User: The target is a GNAT family acetyltransferase from Limosilactobacillus.

Target sequence: MLSFRRATPNDLPRIVTIYNSAVPSHDITDDEMPITVDSRQEWLNHFNDRFPIWVVISDSTIIGWCSLGQFYPHQAYQFSAEISIYLASDTQGRGYGKQILNFIDQQITDNLDIKTVIAYVYENNLPSQKLFQKCGYQQCGVLPQISIIDGELRTLKIFVKHFNL

Starting binder: MFFFFVRDDDDKRRLRDQVRDLLRDLERVYRRTGGNDPHLRFDIRQAQRLLDLVETNDIDEINKKFNYSNFLKLKILFPLVIKNL

Predicted structure:
């Protein structure tokens, strides 16, 4: 059974490890540099009670993290969040994604003033696309070839779910 | 959420050029729409902060401070505004 708690700065090394292990890559070569703990400290500070980040715990071990980040810092987007869900690679395929999305839905319904949630999902990540669709998200767009940082062509699909309307 | 990581000076230059292009396009639309739209003014300020960060910091500081999520959102929101004008 999964449990959830708010992330603290001491969780950042594990958050970064999970992110680096779970991000899709066409090559698992030594030529790609992972993100670093130091590079993410200011990023972690952007989360708060309105836009939280949690660690996901199974059997006293952090196996994942999830977040509802502010979509954009302008007041017009104060009720809009971007969802992120990451699981350690050895814990995938166990139905944990649905449990995390159900937890997040309950948090939004009961505790958070969020009306619109956006998910970005790689075009090739069919399991995540199906997961979001099963949980009430609908595809609303596509962003072709938006990344040049790691030399790979990346197409993202955009999914949306509305709450508390 | 997607993090990015600037690996070398080529990545830094490409990022700078993308932010410069976005800023130029936002400023053009701002002028064409009367120079008074507070939403576009806010977006221009965000793009300018990102550009200043890339131009005035080394790679390590860029990786710590550059908010790629905000940059992506500016790219998403701006094309939609342009297509509807």
């Amino acid at each position: 059974m999964l449990s959830f708690r708010r992330a603290t700065p001491n969780d950042l090394p594990r958050i970064v490890t999970i992110y680096n292990s779970a991000v899709p890559s066409h090559d698992i070569t030594d030529d790609e540099m992972p993100i670093t703990v130091d590079s993410r400290q200011e990023w972690l500070n952007h989360f708060n009670d309105r836009f939280p980040i949690w660690v996901v715990i199974s059997d006293s071990t952090i196996i994942g993290w999830c977040s509802l980040g502010q979509f954009y810092p302008h007041q017009a987007y104060q009720f809009s969040a971007e969802i992120s869900i990451y699981l350690a690679s050895d814990t995938q395929g166990r139905g944990y994604g649905k449990q995390i999305l159900n937890f997040i839905d309950q948090q939004i319904t009961d505790n958070l003033d969020i009306k619109t949630v956006i998910a970005y999902v790689y075009e090739n990540n069919l399991p995540s696309q199906k997961l979001f669709q099963k949980c009430g998200y609908q595809q609303c767009g596509v962003l072709p070839q938006i990344s040049i940082i790691d030399g790979e062509l990346r197409t993202l699909k955009i999914f949306v779910k509305h709450f508390n309307l | 959420m997607f993090f990015f990581f600037v690996r070398d000076d080529d990545d830094k230059r490409r990022l700078r050029d993308q932010v410069r292009d976005l800023l130029r396009d936002l400023e053009r639309v701002y002028r064409r729409t009367g120079g008074n739209d507070p939403h576009l003014r806010f977006d221009i300020r965000q793009a300018q902060r990102l550009l200043d960060l890339v131009e005035t910091n080394d790679i390590d500081e860029i990786n710590k401070k550059f908010n790629y999520s905000n940059f992506l959102k500016l790219k998403i929101l701006f094309p939609l505004v342009i297509k509807n004008l």

Advisor: All structures and outcomes here are computed, not measured by experiment.

User: The binder's Leu74, in helix 4, rests against the target's Tyr72. With L74V, would predicted binding get stronger?

Advisor: No, it would weaken, and the binder cannot be placed reliably. Valine may be too short to reach the ring.

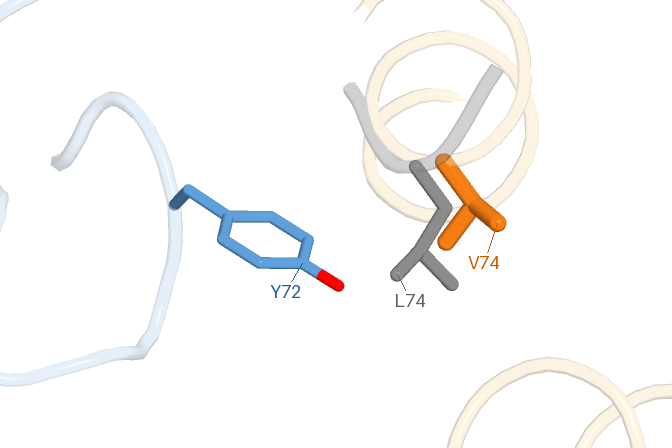
L74V beside target Tyr72, with the old side chain gray, the new one orange and target residues blue. Each close-up shows one of several predicted models, with close polar atoms joined by dashes; a bond that most other predictions lack is treated as absent in the text.

User: Lys65, in helix 3, only grazes the target's Glu42. Is K65L an upgrade over the best design so far?

Advisor: No, it is a large predicted downgrade, with no dependable binding position. So faint a contact does not explain the loss.

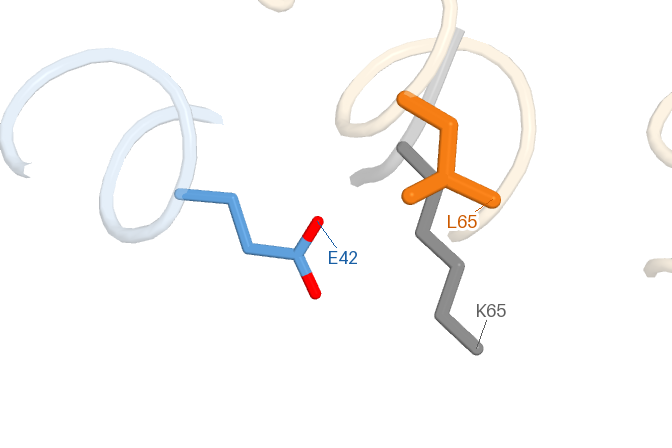
K65L overlaid on the earlier pose, near target Glu42.

User: Next come F2V, F3L and N63S. In the N-terminal loop, Phe2 touches target Tyr120, Tyr122 and Leu156, while Phe3 sits among Tyr19, Ile35, Arg40 and Trp43. The backbones of Phe3 and helix 3's Asn63 hydrogen-bond to target Tyr19 and Arg40, respectively. Would binding be unaffected?

Advisor: No, predicted binding drops and the pose becomes uncertain. Smaller side chains may fill these sites poorly, but no single replacement can be blamed.

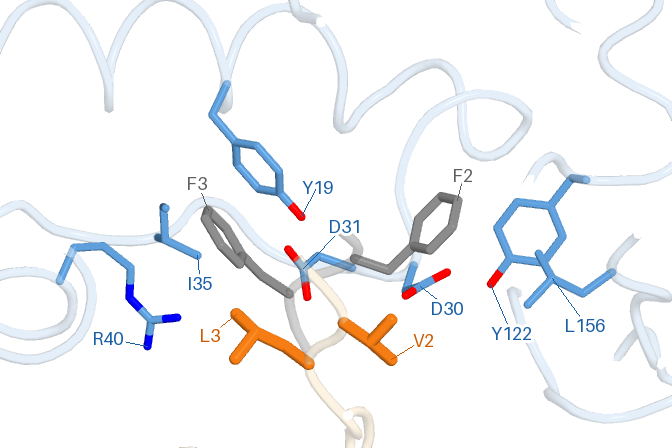
F2V and F3L, with target Tyr19, Ile35, Arg40, Tyr122 and Leu156.

User: Suppose F5Q replaces the loop residue lying against the target's Ile35 and Thr36. Would that be an upgrade?

Advisor: Yes, a predicted upgrade, and it carries forward. Gln5 touches target Met33 and Ile35 and hydrogen-bonds to the Met33 backbone. An amide probably suits this loop because it can pair with exposed backbone, as phenylalanine's ring cannot.

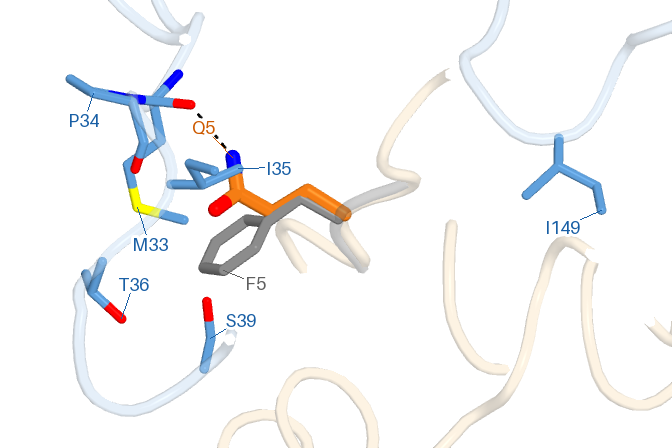
F5Q beside target Met33, Pro34, Ile35 and Thr36.

User: Lys73, in helix 4, forms a salt bridge with target Glu82, hydrogen-bonds to the Phe71 backbone and touches Phe71, Tyr72 and Tyr120. Is the K73R variant worse at binding?

Advisor: Yes, it is predicted to be far worse, with no trustworthy pose. Arginine keeps the charge, so the site probably also needs lysine's slimmer tip.

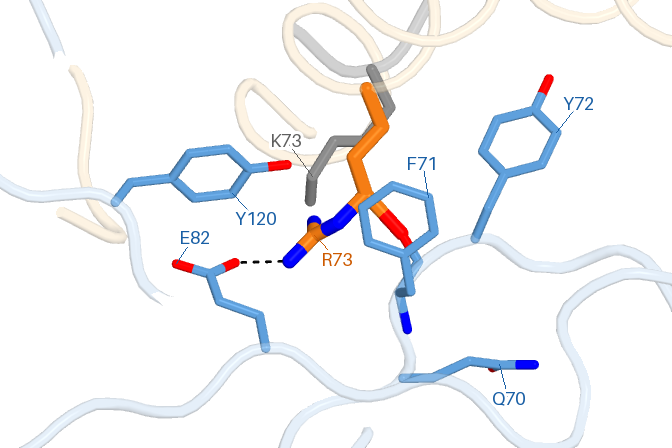
K73R among target Phe71, Tyr72, Glu82 and Tyr120.

User: Gln46, in helix 2, brushes target Tyr72 and Pro73; Lys64, in helix 3, meets Asp38 and Ser39; Lys73 pairs with Glu82. Would Q46Y, K64E and K73E together strengthen binding?

Advisor: No, predicted binding weakens sharply and the placement is unreliable. Both new glutamates would face acidic target residues, so repulsion is plausible, though the effects cannot be separated.

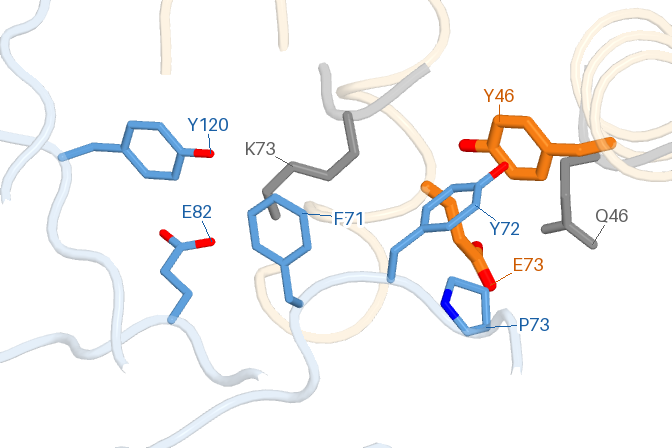
K73E and Q46Y overlaid on the earlier pose, near target Tyr72, Pro73 and Glu82.

User: Pro79, in helix 4, has no lasting contact with the target. Is P79L an upgrade?

Advisor: Yes, the prediction improves, and Leu79 stays. It only skims target Leu143, while the binder's Gln5 gains a hydrogen bond to the target's Pro34 backbone. Removing proline may steady the helix.

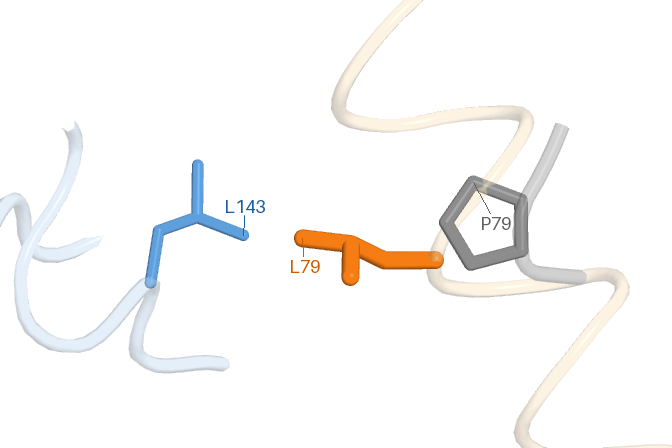
P79L near target Leu143.

User: Asn63 bonds through its backbone to target Arg40, the loop residue Asn67 grazes His46, and Leu79 skims Leu143. Would N63F, N67L and L79E leave binding unchanged?

Advisor: No, predicted binding falls steeply, with no clear pose. Losing the polar asparagines or putting a charge near target Leu143 could each contribute.

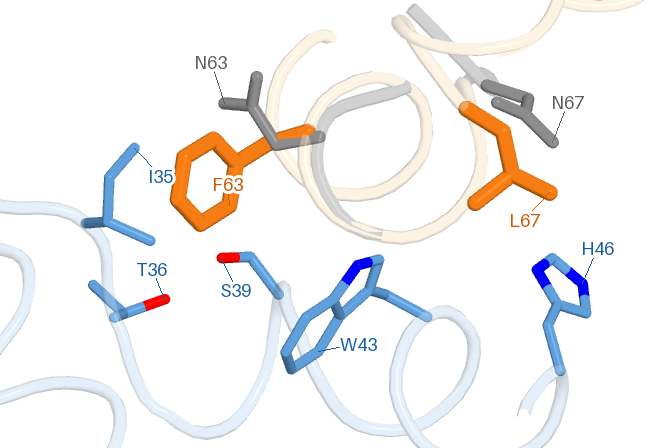
N63F and N67L overlaid on the earlier pose, near target Ser39, Trp43 and His46.

User: Phe3 now nestles among target Tyr19, Ile35, Arg40, Trp43 and Trp65, its backbone bonded to Tyr19. Suppose F3Y goes in. Is that an improvement?

Advisor: No, it is a large predicted downgrade. Tyr3 keeps only Ile35. The binder's Phe2 also loses target Tyr122, and Gln5 its bond to Pro34. The largely nonpolar pocket seems unable to accommodate the added hydroxyl.

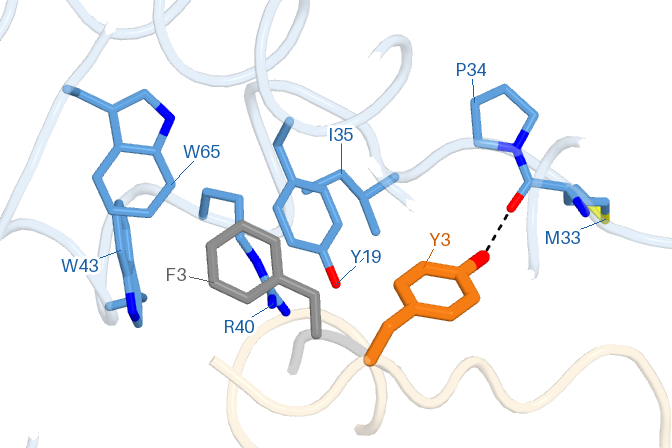
F3Y with target Tyr19, Ile35, Arg40, Trp43 and Trp65.

User: The next round combines V6F, F42V, K73I and I76Y. Val6 brushes target Ile149, Phe42 covers Tyr72, Pro73 and His74, Lys73 pairs with Glu82, and Ile76 touches Tyr120 and Leu143. Is this variant worse?

Advisor: Yes, far worse in the prediction, and its position is uncertain. Isoleucine cannot form Lys73's salt bridge, but the other replacements may hurt too.

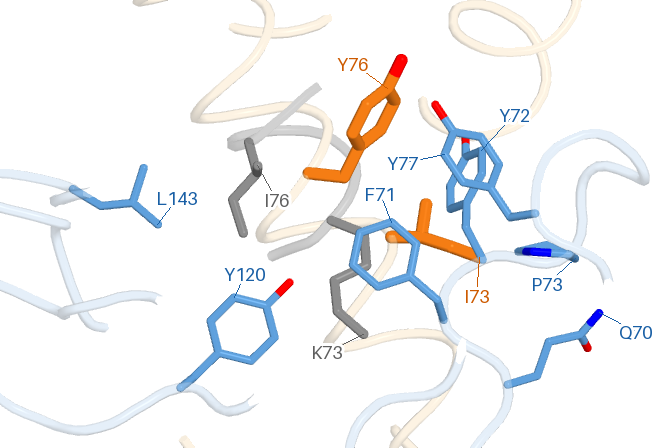
K73I and I76Y overlaid on the earlier pose, near target Phe71, Tyr72, Tyr120 and Leu143.

User: With F42E alone, replacing the helix 2 ring that covers target Tyr72, Pro73 and His74, would binding get stronger?

Advisor: No, it is predicted to weaken greatly, with no reliable pose. That cluster of rings probably needs a broad hydrophobic partner, which glutamate is not.

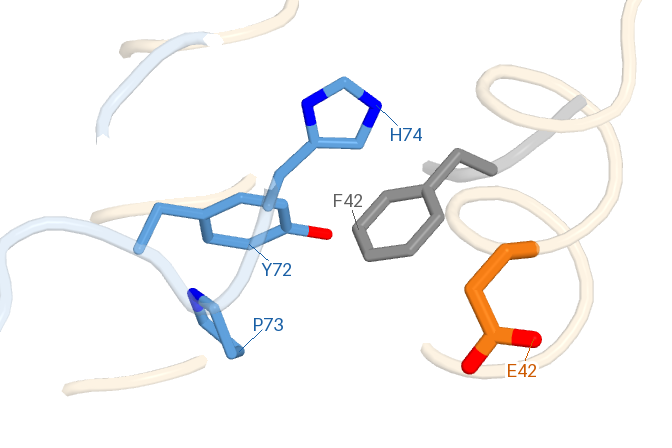
F42E beside target Tyr72, Pro73 and His74.

User: Pro38, in helix 2, makes no steady contact. Lys64 meets target Asp38 and Ser39, and Asn70, in helix 4, grazes Tyr72 and Pro73. Are P38E, K64R and N70L together an upgrade?

Advisor: Yes, a predicted upgrade, and all three carry forward. The binder's Glu38 hydrogen-bonds to target His74, Arg64 forms a salt bridge with target Asp38, and Leu70 settles against Tyr72 and Pro73. Elsewhere, binder Met1 gains target Phe47, while Gln5 loses Pro34 and Lys73 loses Tyr72. Each replacement looks chemically well matched, but none earns the credit alone.

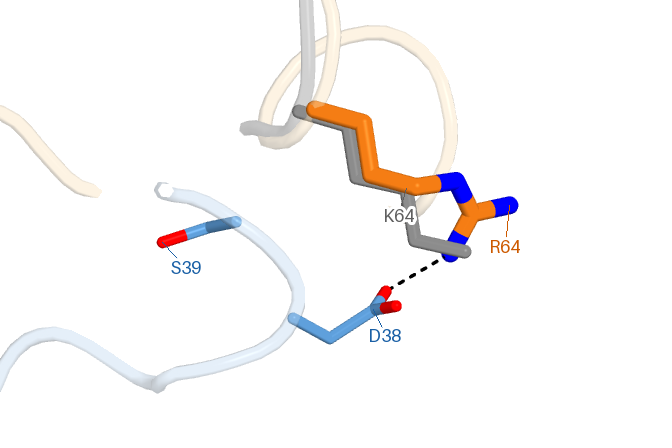
K64R beside target Asp38 and Ser39.

User: Gln18, in helix 1, has no persistent target contact. Would Q18E leave binding unaffected?

Advisor: No, predicted binding drops. Glu18 hydrogen-bonds to target Ser147 and binder His39 to target His74, while binder Ser69 loses its bond to target Glu82. That exchange does not clearly explain the drop, but shows that added bonds need not help.

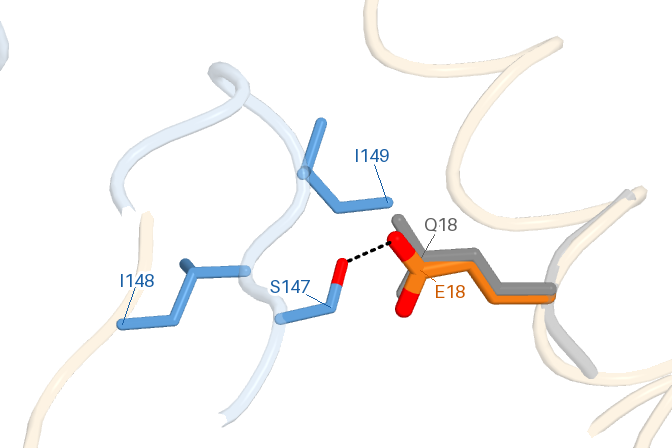
Q18E near target Ser147, Ile148 and Ile149.

User: Suppose F3M, R13E, Q18E and T33L go in together. Phe3 fills the pocket at target Tyr19 and Trp43; the others, in helix 1, lack steady contacts. Is that an upgrade?

Advisor: No, a large predicted downgrade. Met3 keeps the pocket contacts and adds target Trp65, Glu18 brushes Ile148, and Glu13 and Leu33 make no lasting contact. Binder Met1 loses target Phe47 and Ser84, and Phe2 loses Tyr120, though Phe4 gains a backbone bond to Arg40 and Lys73 regains Tyr72. Q18E hurts by itself, so Met3 need not be the cause.

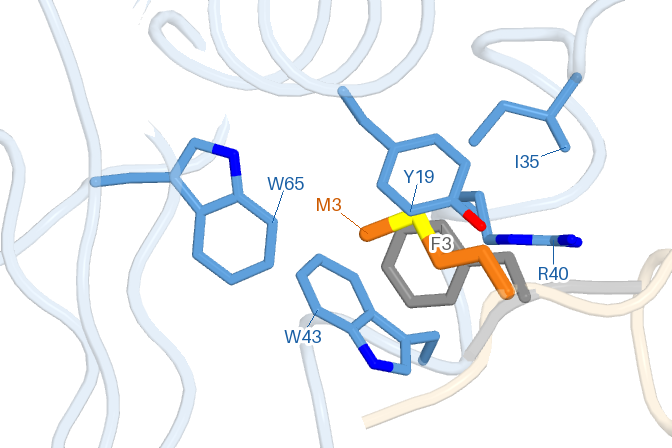
F3M among target Tyr19, Ile35, Arg40, Trp43 and Trp65.

User: Phe3 occupies that pocket, Arg64 pairs with target Asp38, and Lys65 grazes Glu42. Is a variant with F3H, R64N and K65F worse?

Advisor: Yes, it is predicted to be much worse and cannot be placed with confidence. A polar ring in the pocket, the missing salt bridge and the loss of Lys65 are all possible causes.

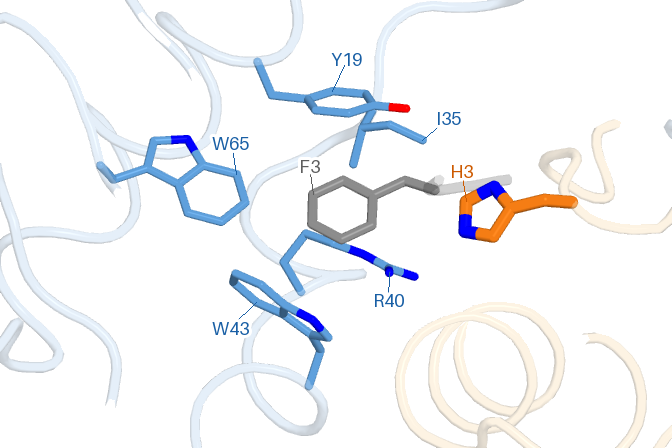
F3H overlaid on the earlier pose, among target Tyr19, Ile35, Arg40 and Trp43.

User: Phe3 sits in its pocket, the loop residue Asp37 has no steady contact, and helix 4's Leu72 and Leu74 touch target Ile146 and Tyr72, respectively. Would F3M, D37N, L72M and L74M strengthen binding?

Advisor: Yes, predicted binding strengthens, and all four are kept. The methionines retain their predecessors' packing partners, though Met3 lacks the backbone bond to target Tyr19, and Asn37 stays out of contact. Binder Met1 now rests against target Trp65, Ser84 and Tyr86, giving up Phe47 and its Ser84 hydrogen bond, while Phe2 loses Tyr122. Flexible methionines may fit more closely, but no replacement is isolated.

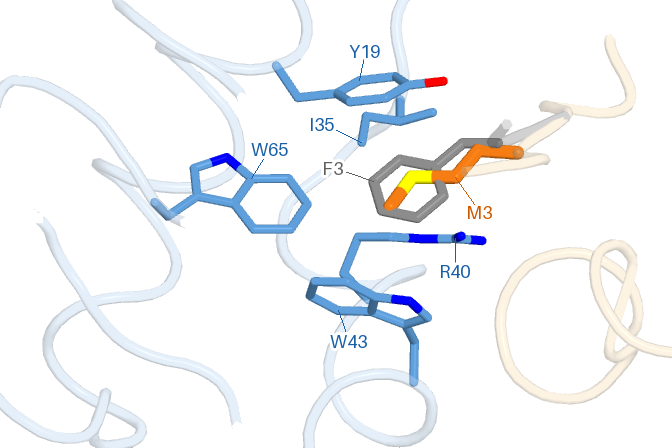
F3M with target Tyr19, Ile35, Arg40, Trp43 and Trp65.

User: Asp11, in helix 1, sits near the target's Asp150, a like charge. Is D11A an upgrade?

Advisor: No, it is a sideways move in the prediction, so Asp11 stays. Ala11 brushes target Asp31 and Ile149, and binder Gln5 loses a bond to the target's Thr36 backbone. Any repulsion relieved may be small or offset.

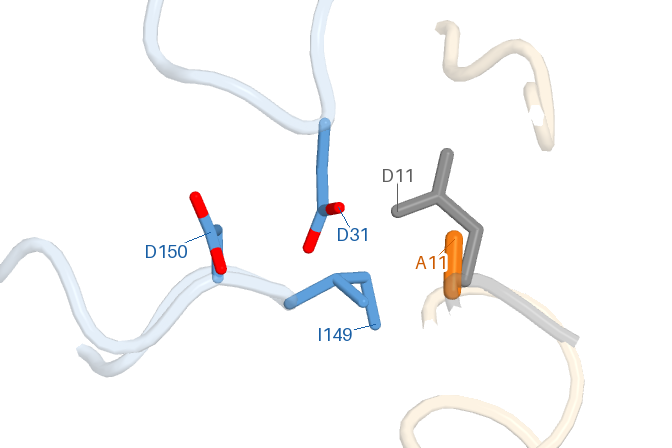
D11A near target Asp31, Ile149 and Asp150.

User: Leu26, also in helix 1, makes no regular contact with the target. Would L26I leave binding unaffected?

Advisor: Yes, predicted binding is essentially unchanged, and Leu26 stays. Ile26 makes no steady contact either, though binder Gln5 loses touch with target Ile35. A conservative change away from the interface probably matters little.

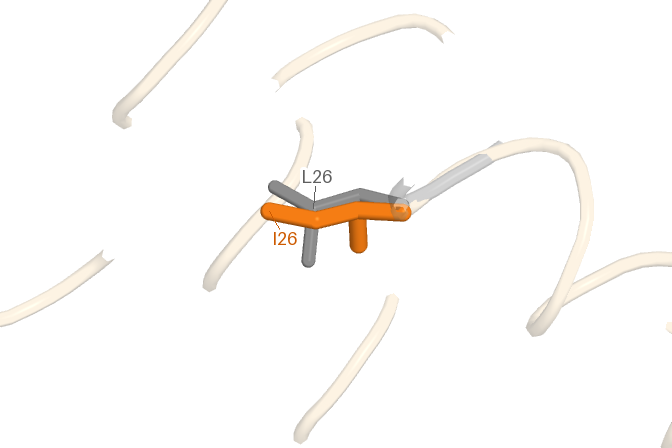
L26I, with no target residue close enough to be drawn.

User: Which design is best overall?

Advisor: The one carrying F3M, F5Q, D37N, P38E, K64R, N70L, L72M, L74M and P79L. It is predicted to bind far better than the start, with a confidently modelled interface.

Final sequence: MFMFQVRDDDDKRRLRDQVRDLLRDLERVYRRTGGNNEHLRFDIRQAQRLLDLVETNDIDEINRKFNYSLFMKMKILFLLVIKNL

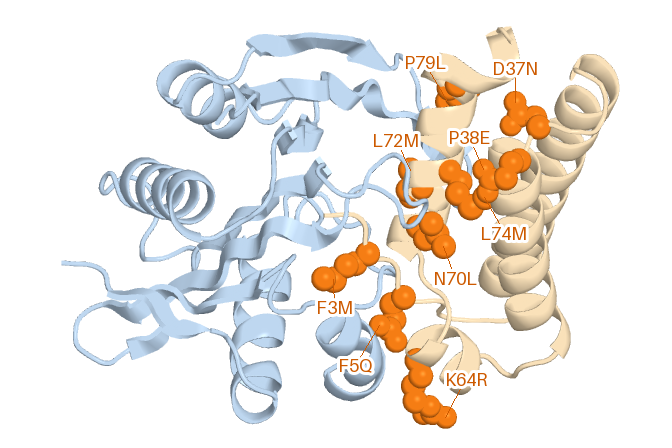
The final complex, with the target pale blue, the binder pale orange and changed side chains as orange spheres.

User: What does this target want from a binder?

Advisor: The predictions favor a hydrophobic N-terminus: Met1 against target Trp43, Trp65 and Tyr86, Phe2 against Tyr120 and Leu156, and methionine or phenylalanine at position 3, in the pocket by Tyr19 and Ile35. Position 5 does better with glutamine, which can hydrogen-bond to the neighboring target loop.

They also favor covering the target's Tyr72 and Pro73 with nonpolar side chains from binder Phe42, Leu70 and a long residue at 74, while Ile76 meets target Tyr120 and Leu143. Binder Lys73 pairs with target Glu82, and position 79 prefers leucine to proline. Arg64 opposite target Asp38 and Glu38 beside target His74 look useful, though they are supported only as part of a group.

The predictions argue against tyrosine at binder position 3, glutamate at 18 or 42, leucine at 65, valine at 74, and replacing Lys73, even with arginine.